# Antibody design review: Corynebacterium YbjN domain-containing protein

Target, a YbjN domain-containing protein from Corynebacterium: MTSNTPTPYEPQRAVAILDENGIRSELRGDNLLVGFTDLVVQFTVASDQLTATGVWRGTLPISASAQLLSACTTFNETQVFPTMSFERQGDTLSVFLRRGTDVTYGLSYNQLGAWLISTLEQCGNAAHWLAQIFPDSVDWDDEPAS

Starting antibody Fv, numbered sequentially along each chain: VH: EVQLVESGGGLIQPGGSLRLSCVVSGFVFSLIDLSWIRQAPGKGLEWVSVIDTADKAYYADSVKGRFTISRDSSQNTLYLQMNSLRAEDTAVYYCARLGHPTGAWGQGTLVTVSS VL: DIQMTQSPSPLSASVGDRVTITCQASQDISNYLNWYQQKPGKAPKLLIHDATKLQAGVPSRFSGSGSGTDFTFTISSLQPEDIATYYCQQDYTYRRTFGGGTKVEIK

Computed backbone of the complex, before any changes:
């Protein structure tokens, strides 16, 4: 398979690229999960769109909603991707990172690789930035590797 | 294509300090965790330290407070600063990406702590 | 830290023998266990991950089983090139501790 030939997206193609780069992943059906200490990124396909959804492990109290809105606005104004948002989850606020790409006509190996890696790097950078501005949200004890 | 290359080992007296380096290629450096593992002559493998993708560091109890793991993503280099060295720190030190998918290890660098 | 207890050590066997090495974790680690092979003067090589899954290119005579706290590594028919020290390593926490190793020798 040549690096320039667009091929239909399949999660196994993404797993192969992540494996070549030493990045741990878990494939659950068609849902691909990539876990980090402070972030989990899920890749899904619906309606010919490949979507990355990152969930930051940190949570904030509801009382911090104005501060978090300001942080998300600042991030989204200065970064092309991912898009940062938050949602109420019971008594806390959770932060999400999202990026999509059209896969109607497939992606070449190089296109898929570049998209996956840049998405994960920028989600990681976003998680680092969140930890700097909300340090009380990331005071976790020992973390499992998996 | 994946390579990890350690350097900085040598002979040092007890109480001394050394800094080990590990140059990593073939990975996206910012997206992997990296470990130091050591092996004393004729002995088994001992995990020493890891730095995760959030730059959080973890240490074996035997080295905590004396060793510091760090990395410089711009140079694809992992470091181990070793202070207050003891004779029992004598070992070959490996850097590694432990476990799946690669299980990649360097060839090691020897640290000898002796009077 | 999670203690990993490995047995036997050492182990002597003849070419063609079935070799079995066990590893016990001090707490439940699910299936997050790796097996490494180390030949003298070389860095360890990952053979098995997630307790049972062979790394690409690893011969099928190597296998792993178990979950929870008790794990087994098996060489179905020992070959001369399998003389090495074998280590289990838990991958349940970032503090990735190793078993003490099992040196496999030919009788």
């Amino acid at each position: 398979m040549t690096s320039n030939t667009p091929t239909p997206y399949e999660p196994q193609r993404a797993v192969a690229i992540l494996d070549e780069n030493g990045i741990r992943s878990e494939l659950r059906g068609d849902n691909l999960l990539v876990g980090f200490t402070d972030l989990v990124v899920q890749f899904t396909v619906a309606s010919d769109q490949l979507t990355a959804t990152g969930v930051w492990r940190g949570t904030l109290p509801i009382s911090a909603s104005a501060q978090l809105l300001s942080a998300c606005t600042t991030f989204n104004e200065t970064q092309v991707f991912p898009t940062m948002s938050f949602e109420r989850q019971g008594d806390t606020l959770s932060v999400f990172l999202r990026r999509g790409t059209d896969v109607t006509y497939g992606l070449s190996y190089n296109q898929l690789g570049a998209w996956l890696i840049s998405t994960l790097e920028q989600c990681g950078n976003a998680a680092h930035w969140l930890a700097q501005i909300f340090p009380d949200s990331v005071d976790w004890d020992d973390e499992p590797a998996s | 294509e994946v390579q990890l290359v350690e350097s900085g080992g040598g002979l040092i007296q007890p109480g001394g300090s050394l800094r080990l380096s590990c140059v990593v290629s073939g990975f996206v450096f910012s997206l992997i965790d990296l470990s130091w593992i050591r092996q004393a002559p004729g002995k088994g493998l001992e995990w020493v330290s890891v730095i995760d993708t959030a730059d959080k560091a973890y240490y074996a109890d035997s080295v905590k407070g004396r060793f510091t793991i760090s990395r410089d993503s711009s140079q694809n280099t992992l470091y181990l600063q070793m202070n207050s060295l003891r004779a029992e720190d004598t070992a070959v030190y490996y850097c590694a990406r432990l476990g799946h998918p690669t299980g990649a290890w360097g060839q090691g660098t020897l640290v000898t702590v002796s009077s | 830290d999670i203690q990993m207890t490995q047995s036997p050590s050492p182990l002597s066997a003849s070419v063609g023998d079935r070799v079995t090495i066990t590893c016990q974790a001090s707490q439940d680690i699910s299936n997050y266990l790796n097996w490494y092979q180390q030949k003298p003067g070389k860095a360890p090589k990952l053979l098995i991950h997630d307790a049972t899954k062979l790394q690409a290119g690893v011969p099928s005579r190597f296998s792993g089983s178990g979950s929870g706290t008790d794990f087994t590594f098996t060489i179905s028919s020992l070959q001369p090139e399998d003389i090495a020290t074998y280590y289990c390593q838990q991958d349940y926490t970032y503090r990735r501790t190793f078993g003490g190793g099992t040196k496999v020798e030919i009788k």

All structures and effects on binding described here are computed predictions, not measurements.

## The CDR3 loops

The first candidate combines heavy T102K and light Y94K. Heavy T102 only grazes target D19 and G22, while light Y94 hydrogen-bonds to target T37 and rests against E143, P144 and A145. The mutant is predicted to bind less avidly than the starting design, which remains the incumbent.

The antibody shifts on the target, with heavy K102 lying against target D19 and G22. Light K94 keeps the bond to target T37 but loses the ring's contacts with the target's tail. That loss is a plausible cause, though neither edit is tested alone.

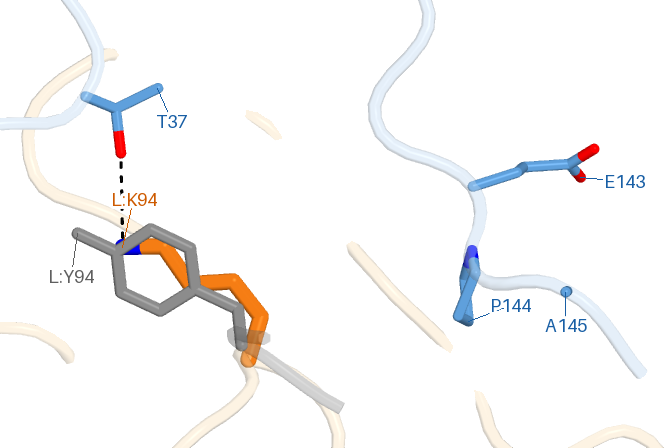
Light Y94K beside target T37 and E143 to A145, with the old side chain gray, the new one orange and target residues blue. The close-ups each come from a single predicted structure, whose polar contacts are dashed; only those that persist from model to model count as bonds in the text.

Next come light Y94R and light R96Y, replacing the tyrosine bonded to target T37 and an arginine close to the like-charged target R24. The interaction is expected to lose much of its strength against the incumbent. No reliable binding pose emerges. Removing a repulsion looks attractive, but losing the tyrosine or reshaping the loop may outweigh any relief.

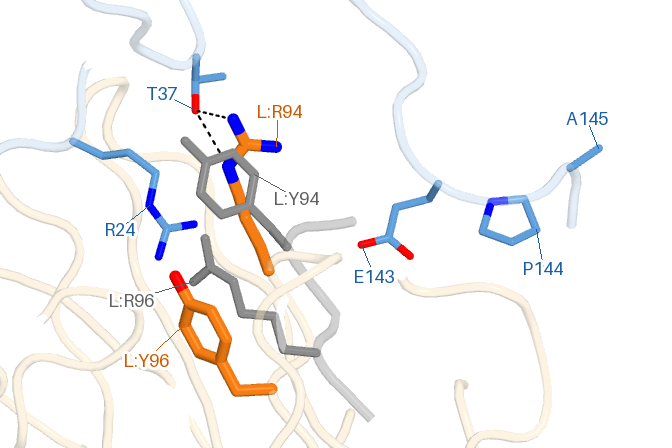
Light Y94R and R96Y with target R24, T37 and E143 to A145.

Heavy L98S changes a residue whose backbone hydrogen-bonds to target R24. Predicted binding deteriorates sharply, and the antibody cannot be placed with confidence. The contacts do not explain this, since serine offers the same backbone. The leucine may support the loop from within the antibody.

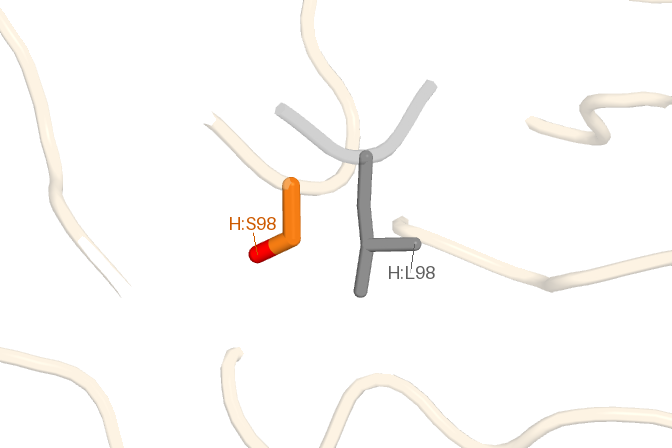
The site of heavy L98S.

Heavy P101L is paired with light Y94K. The proline nestles against target D19, G22, I23 and R24, and the tyrosine spans target T37 and the tail. This mutant is expected to bind far less avidly than the incumbent, and its pose is uncertain. The setback exceeds that of the earlier light Y94K candidate, suggesting that the compact, rigid proline matters too.

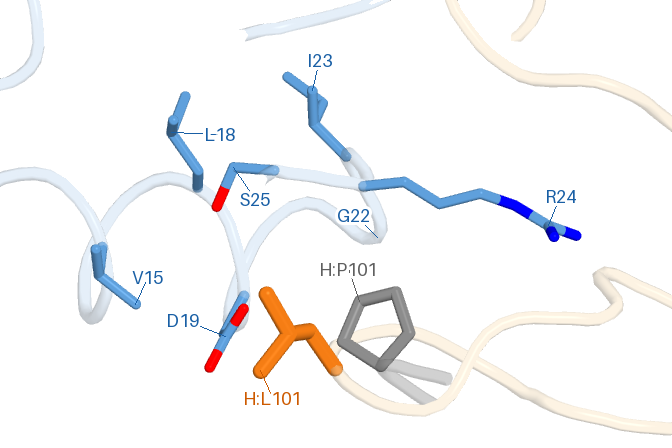
Heavy P101L laid onto the earlier pose, near target D19, G22, I23 and R24.

## The target's tail and T37 loop

Heavy K56Y and light Y92K arrive together. The heavy lysine hydrogen-bonds to the backbone of target W140, and the light tyrosine pairs backbone to backbone with target A145. The modelled interaction gains strength over the incumbent, and both edits are carried forward.

Heavy Y56 now leans on target T37, and the backbone bond of light K92 moves to target S146. Light Y94 also reaches target S146, and light R95 forms a salt bridge with target E143. Added packing and a better fit to the acidic tail may both contribute.

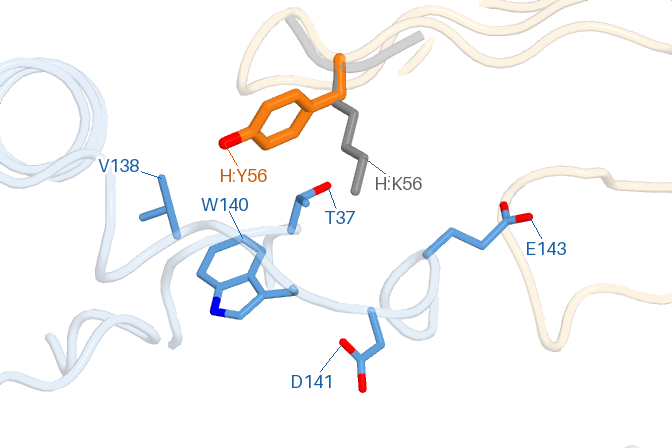
Heavy K56Y with target T37, V138, W140, D141 and E143.

Light K92T replaces the new lysine, whose backbone bonds to target S146. Predicted binding persists about unchanged, and the incumbent keeps its lysine. The threonine merely brushes target A145 and S146, and the bridge from light R95 to target E143 disappears. Neither that bridge nor the lysine's charge seems essential.

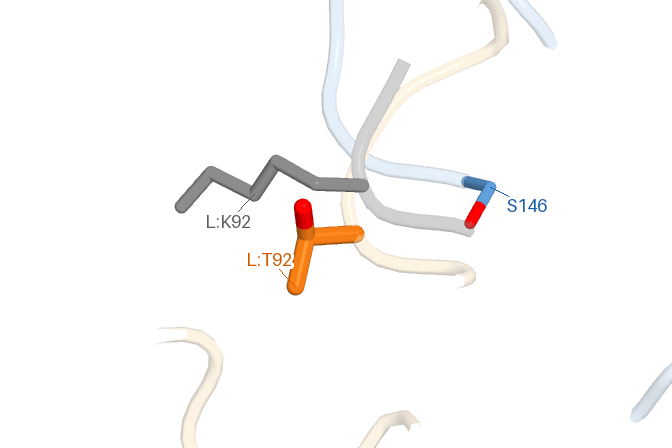
Light K92T beside target S146.

The following candidate joins heavy Y58R, at a tyrosine resting on target E143, with heavy T102K, at the threonine skimming target D19 and G22. It is predicted to bind more avidly than the incumbent and takes its place.

Heavy R58 keeps the packing on target E143 and adds a salt bridge, as light R95 gives up its own. Heavy K102 pairs with target D19. Both positive charges meet acidic partners, which probably explains the gain, although their shares are unknown. The result also points toward light Y94K as the first candidate's liability.

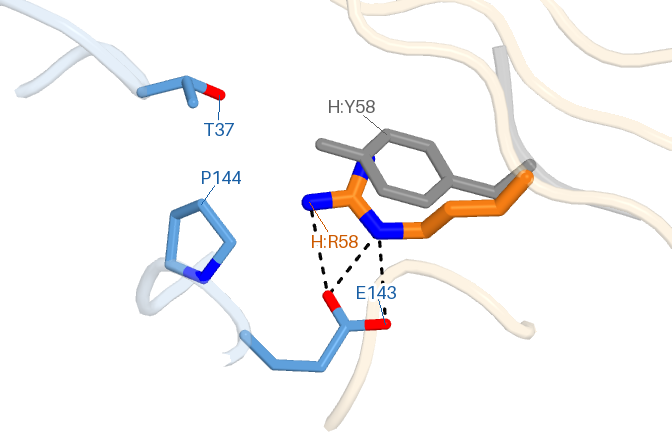
Heavy Y58R with target T37, E143 and P144.

Heavy D52I and D55L exchange aspartates for hydrophobic residues. Heavy D52 sits against target T37 and hydrogen-bonds to it, while heavy D55 touches target H128. The computed interaction loses a great deal of strength, leaving no trustworthy pose. Isoleucine's side chain cannot hydrogen-bond to the threonine, a likely cost, and either edit could disturb the heavy CDR2 turn.

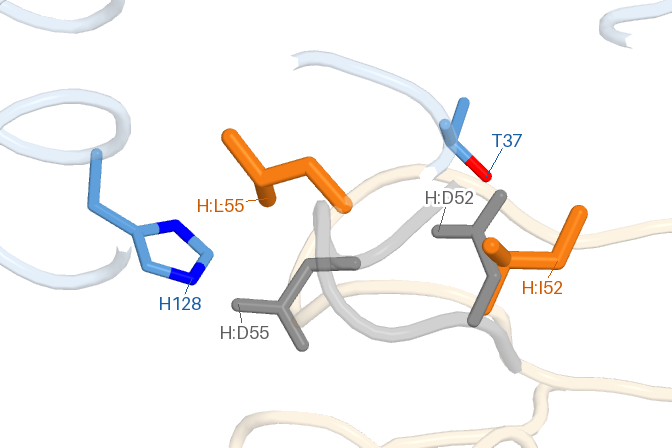
Heavy D52I and D55L laid onto the earlier pose, with target T37 and H128.

Light Y94M and R95N alter the tyrosine bonded to target T37 and an arginine now in faint contact with target E143. Binding is predicted to deteriorate severely.

Light M94 only grazes target P144, and light N95 stays at the edge of target E143. Heavy R58 loses its salt bridge, and light K92 loses a backbone bond to target S146. Every replacement of light Y94 so far accompanies a loss, suggesting that its ring and hydroxyl work together, though another edit is always present.

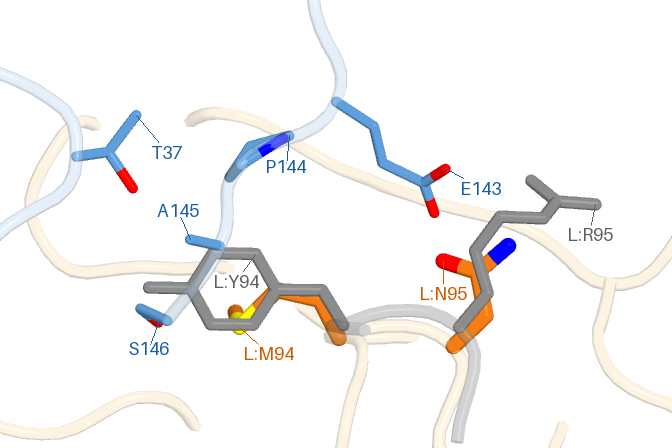
Light Y94M and R95N with target T37 and E143 to S146.

## Heavy CDR1 and the hydrophobic patch

Heavy S30G comes with light R95V. The serine hydrogen-bonds to target E121, and the arginine just reaches target E143. The mutant is expected to bind much less avidly than the incumbent. Neither new residue holds a stable contact, and light K92 again loses a bond to target S146. Removing the hydroxyl and loosening heavy CDR1 could explain this, but light R95 may also support its own loop.

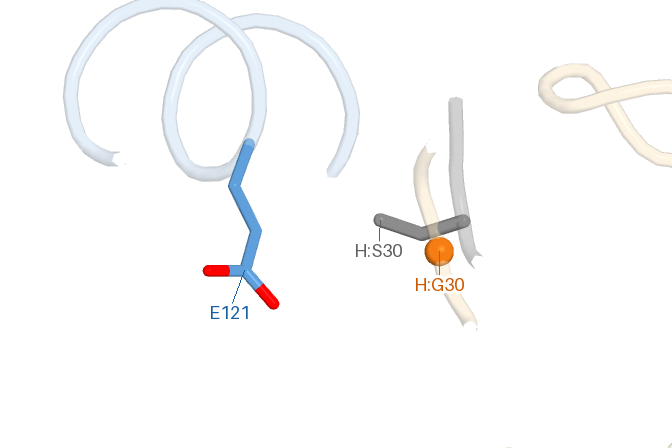
Heavy S30G beside target E121.

Heavy L31P is combined with heavy T53A. The leucine lies among target I23, F36, L120 and E121, while the threonine touches target F36 and bonds through its backbone to target H128. The modelled interaction loses much of its strength, and no dependable pose is found. Both edits probably strip packing from around target F36, and proline may also distort the loop.

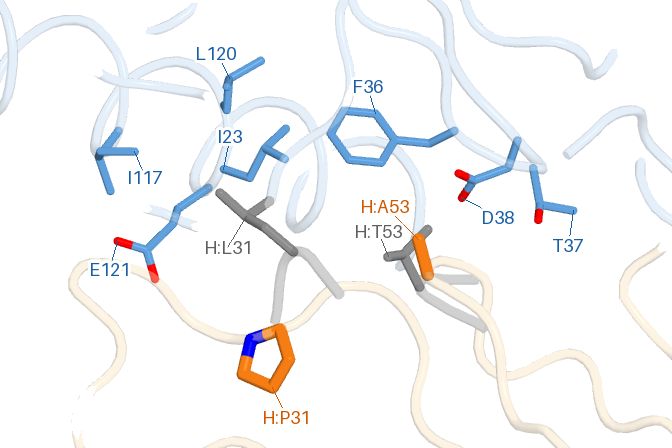
Heavy L31P and T53A laid onto the earlier pose, near target I23, F36, L120 and E121.

Heavy L31R changes only the leucine in that largely nonpolar patch. Predicted binding deteriorates steeply, with the pose unresolved. This isolates the position's importance. Arginine probably brings too much length and charge into the patch, even with target E121 nearby.

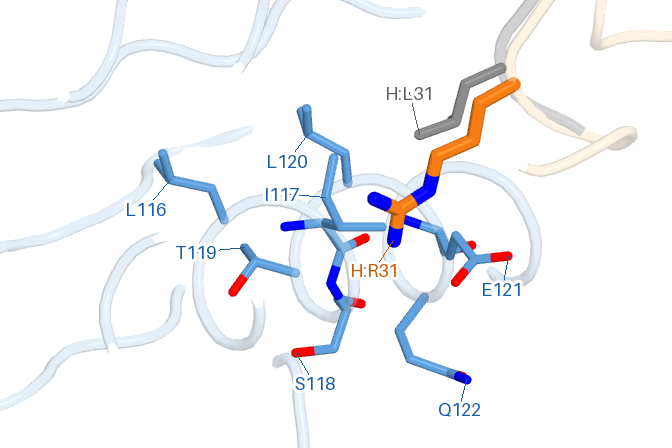
Heavy L31R laid onto the earlier pose, along target L116 to Q122.

Heavy L31N and R58L replace the same leucine and the arginine bridged to target E143. This mutant is predicted to bind far less avidly than the incumbent, again without a convincing pose. Asparagine is close to leucine in size but polar, so the patch seems to need hydrophobicity as well as fit. Losing the arginine's charge may add to the damage.

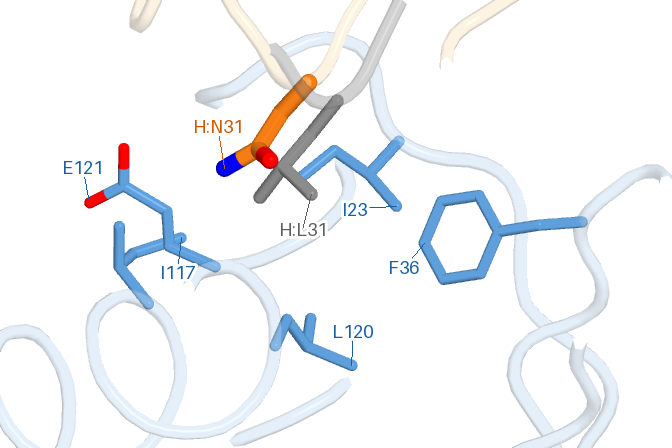
Heavy L31N laid onto the earlier pose, with target I23, F36, I117, L120 and E121.

## Around target R24 and W140

Heavy H100R replaces a histidine that hydrogen-bonds to target D19 and lies against D19, G22, I23 and R24. The computed interaction gains strength, and this candidate becomes the incumbent.

Heavy R100 rests against target R24 despite their like charges. Light Y32 now touches target R24 too, and heavy L31 extends its packing to target I117. Arginines can stack when nearby acids offset their charge, and light D50 and D91 both form salt bridges with target R24. The gain may therefore come from closer packing with the repulsion softened.

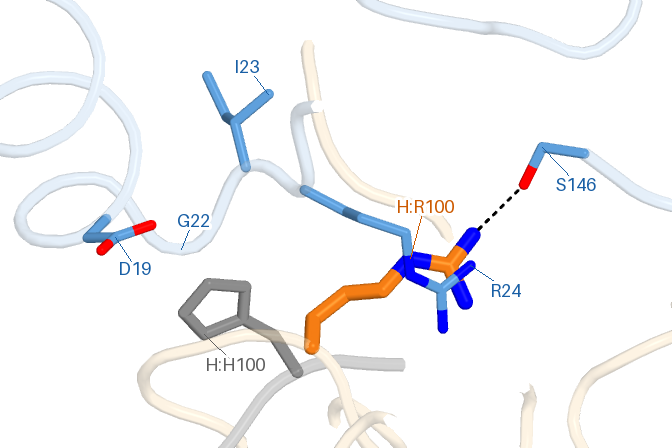
Heavy H100R with target D19, G22, I23, R24 and S146.

Heavy Y56M changes the tyrosine lying against target T37 and W140. Binding is expected to persist about unchanged, so the tyrosine stays. Methionine keeps only the contact with target W140, suggesting that a flexible nonpolar side chain serves about as well as a ring.

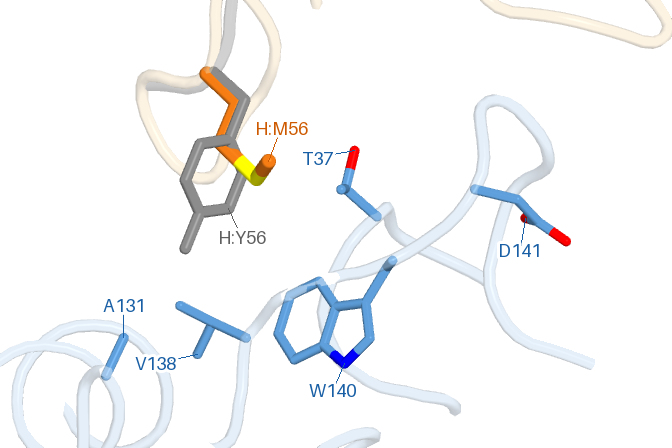
Heavy Y56M with target T37, A131, V138, W140 and D141.

Heavy R97P is paired with heavy K102I. The arginine hydrogen-bonds to the backbone of target G22, while the lysine now bonds to the backbone of target E20 and touches E20 and G22. The mutant is predicted to bind far less avidly than the incumbent.

Neither replacement keeps a lasting contact, and the pose moves, pulling heavy V28 off target E121 and heavy L31 off target I23 and I117. Losing these hydrogen-bond donors, perhaps with strain from the proline, appears to unseat heavy CDR1 as well.

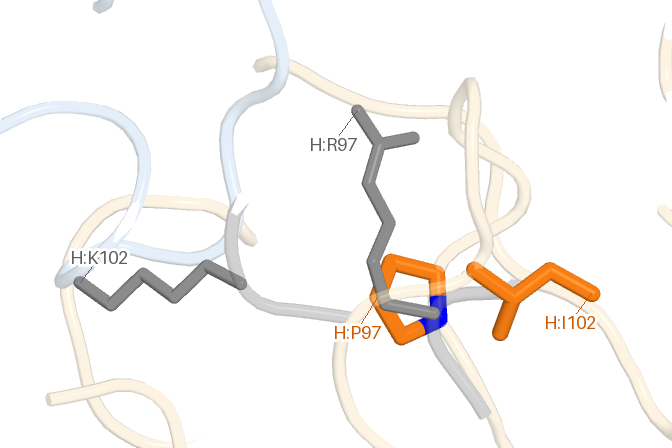
Heavy R97P and K102I, with the old binder laid onto the new pose.

## The whole interface

The best design carries heavy K56Y, Y58R, H100R and T102K with light Y92K, and is predicted to bind far more strongly than the starting antibody.

Its sequence is: VH: EVQLVESGGGLIQPGGSLRLSCVVSGFVFSLIDLSWIRQAPGKGLEWVSVIDTADYARYADSVKGRFTISRDSSQNTLYLQMNSLRAEDTAVYYCARLGRPKGAWGQGTLVTVSS VL: DIQMTQSPSPLSASVGDRVTITCQASQDISNYLNWYQQKPGKAPKLLIHDATKLQAGVPSRFSGSGSGTDFTFTISSLQPEDIATYYCQQDKTYRRTFGGGTKVEIK

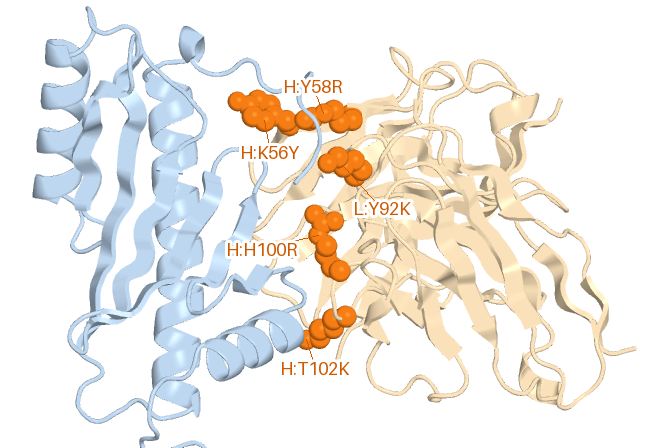
The final complex, with the target pale blue, the binder pale orange and side chains that differ from the start as orange spheres.

The predictions favor leucine at heavy 31, seated among target I23, F36, I117 and L120, with heavy S30 bonding to target E121 beside it. Target T37 appears to want hydrogen-bond partners, supplied by heavy D52 and light Y94. Along target D19 to R24, they favor a compact heavy P101, long basic side chains at heavy 97, 100 and 102, and light-chain acids next to target R24. A positive heavy 58 near target E143 may help, although its salt bridge is not evident in the final complex.

Heavy 56 and light 92 show room for variation, accepting methionine and threonine respectively. The clearest edits to avoid, each tested alone, are arginine at heavy 31 and serine at heavy 98. Paired edits also argue against proline or asparagine at heavy 31, hydrophobic replacements for the aspartates at heavy 52 and 55, and giving up the tyrosine at light 94.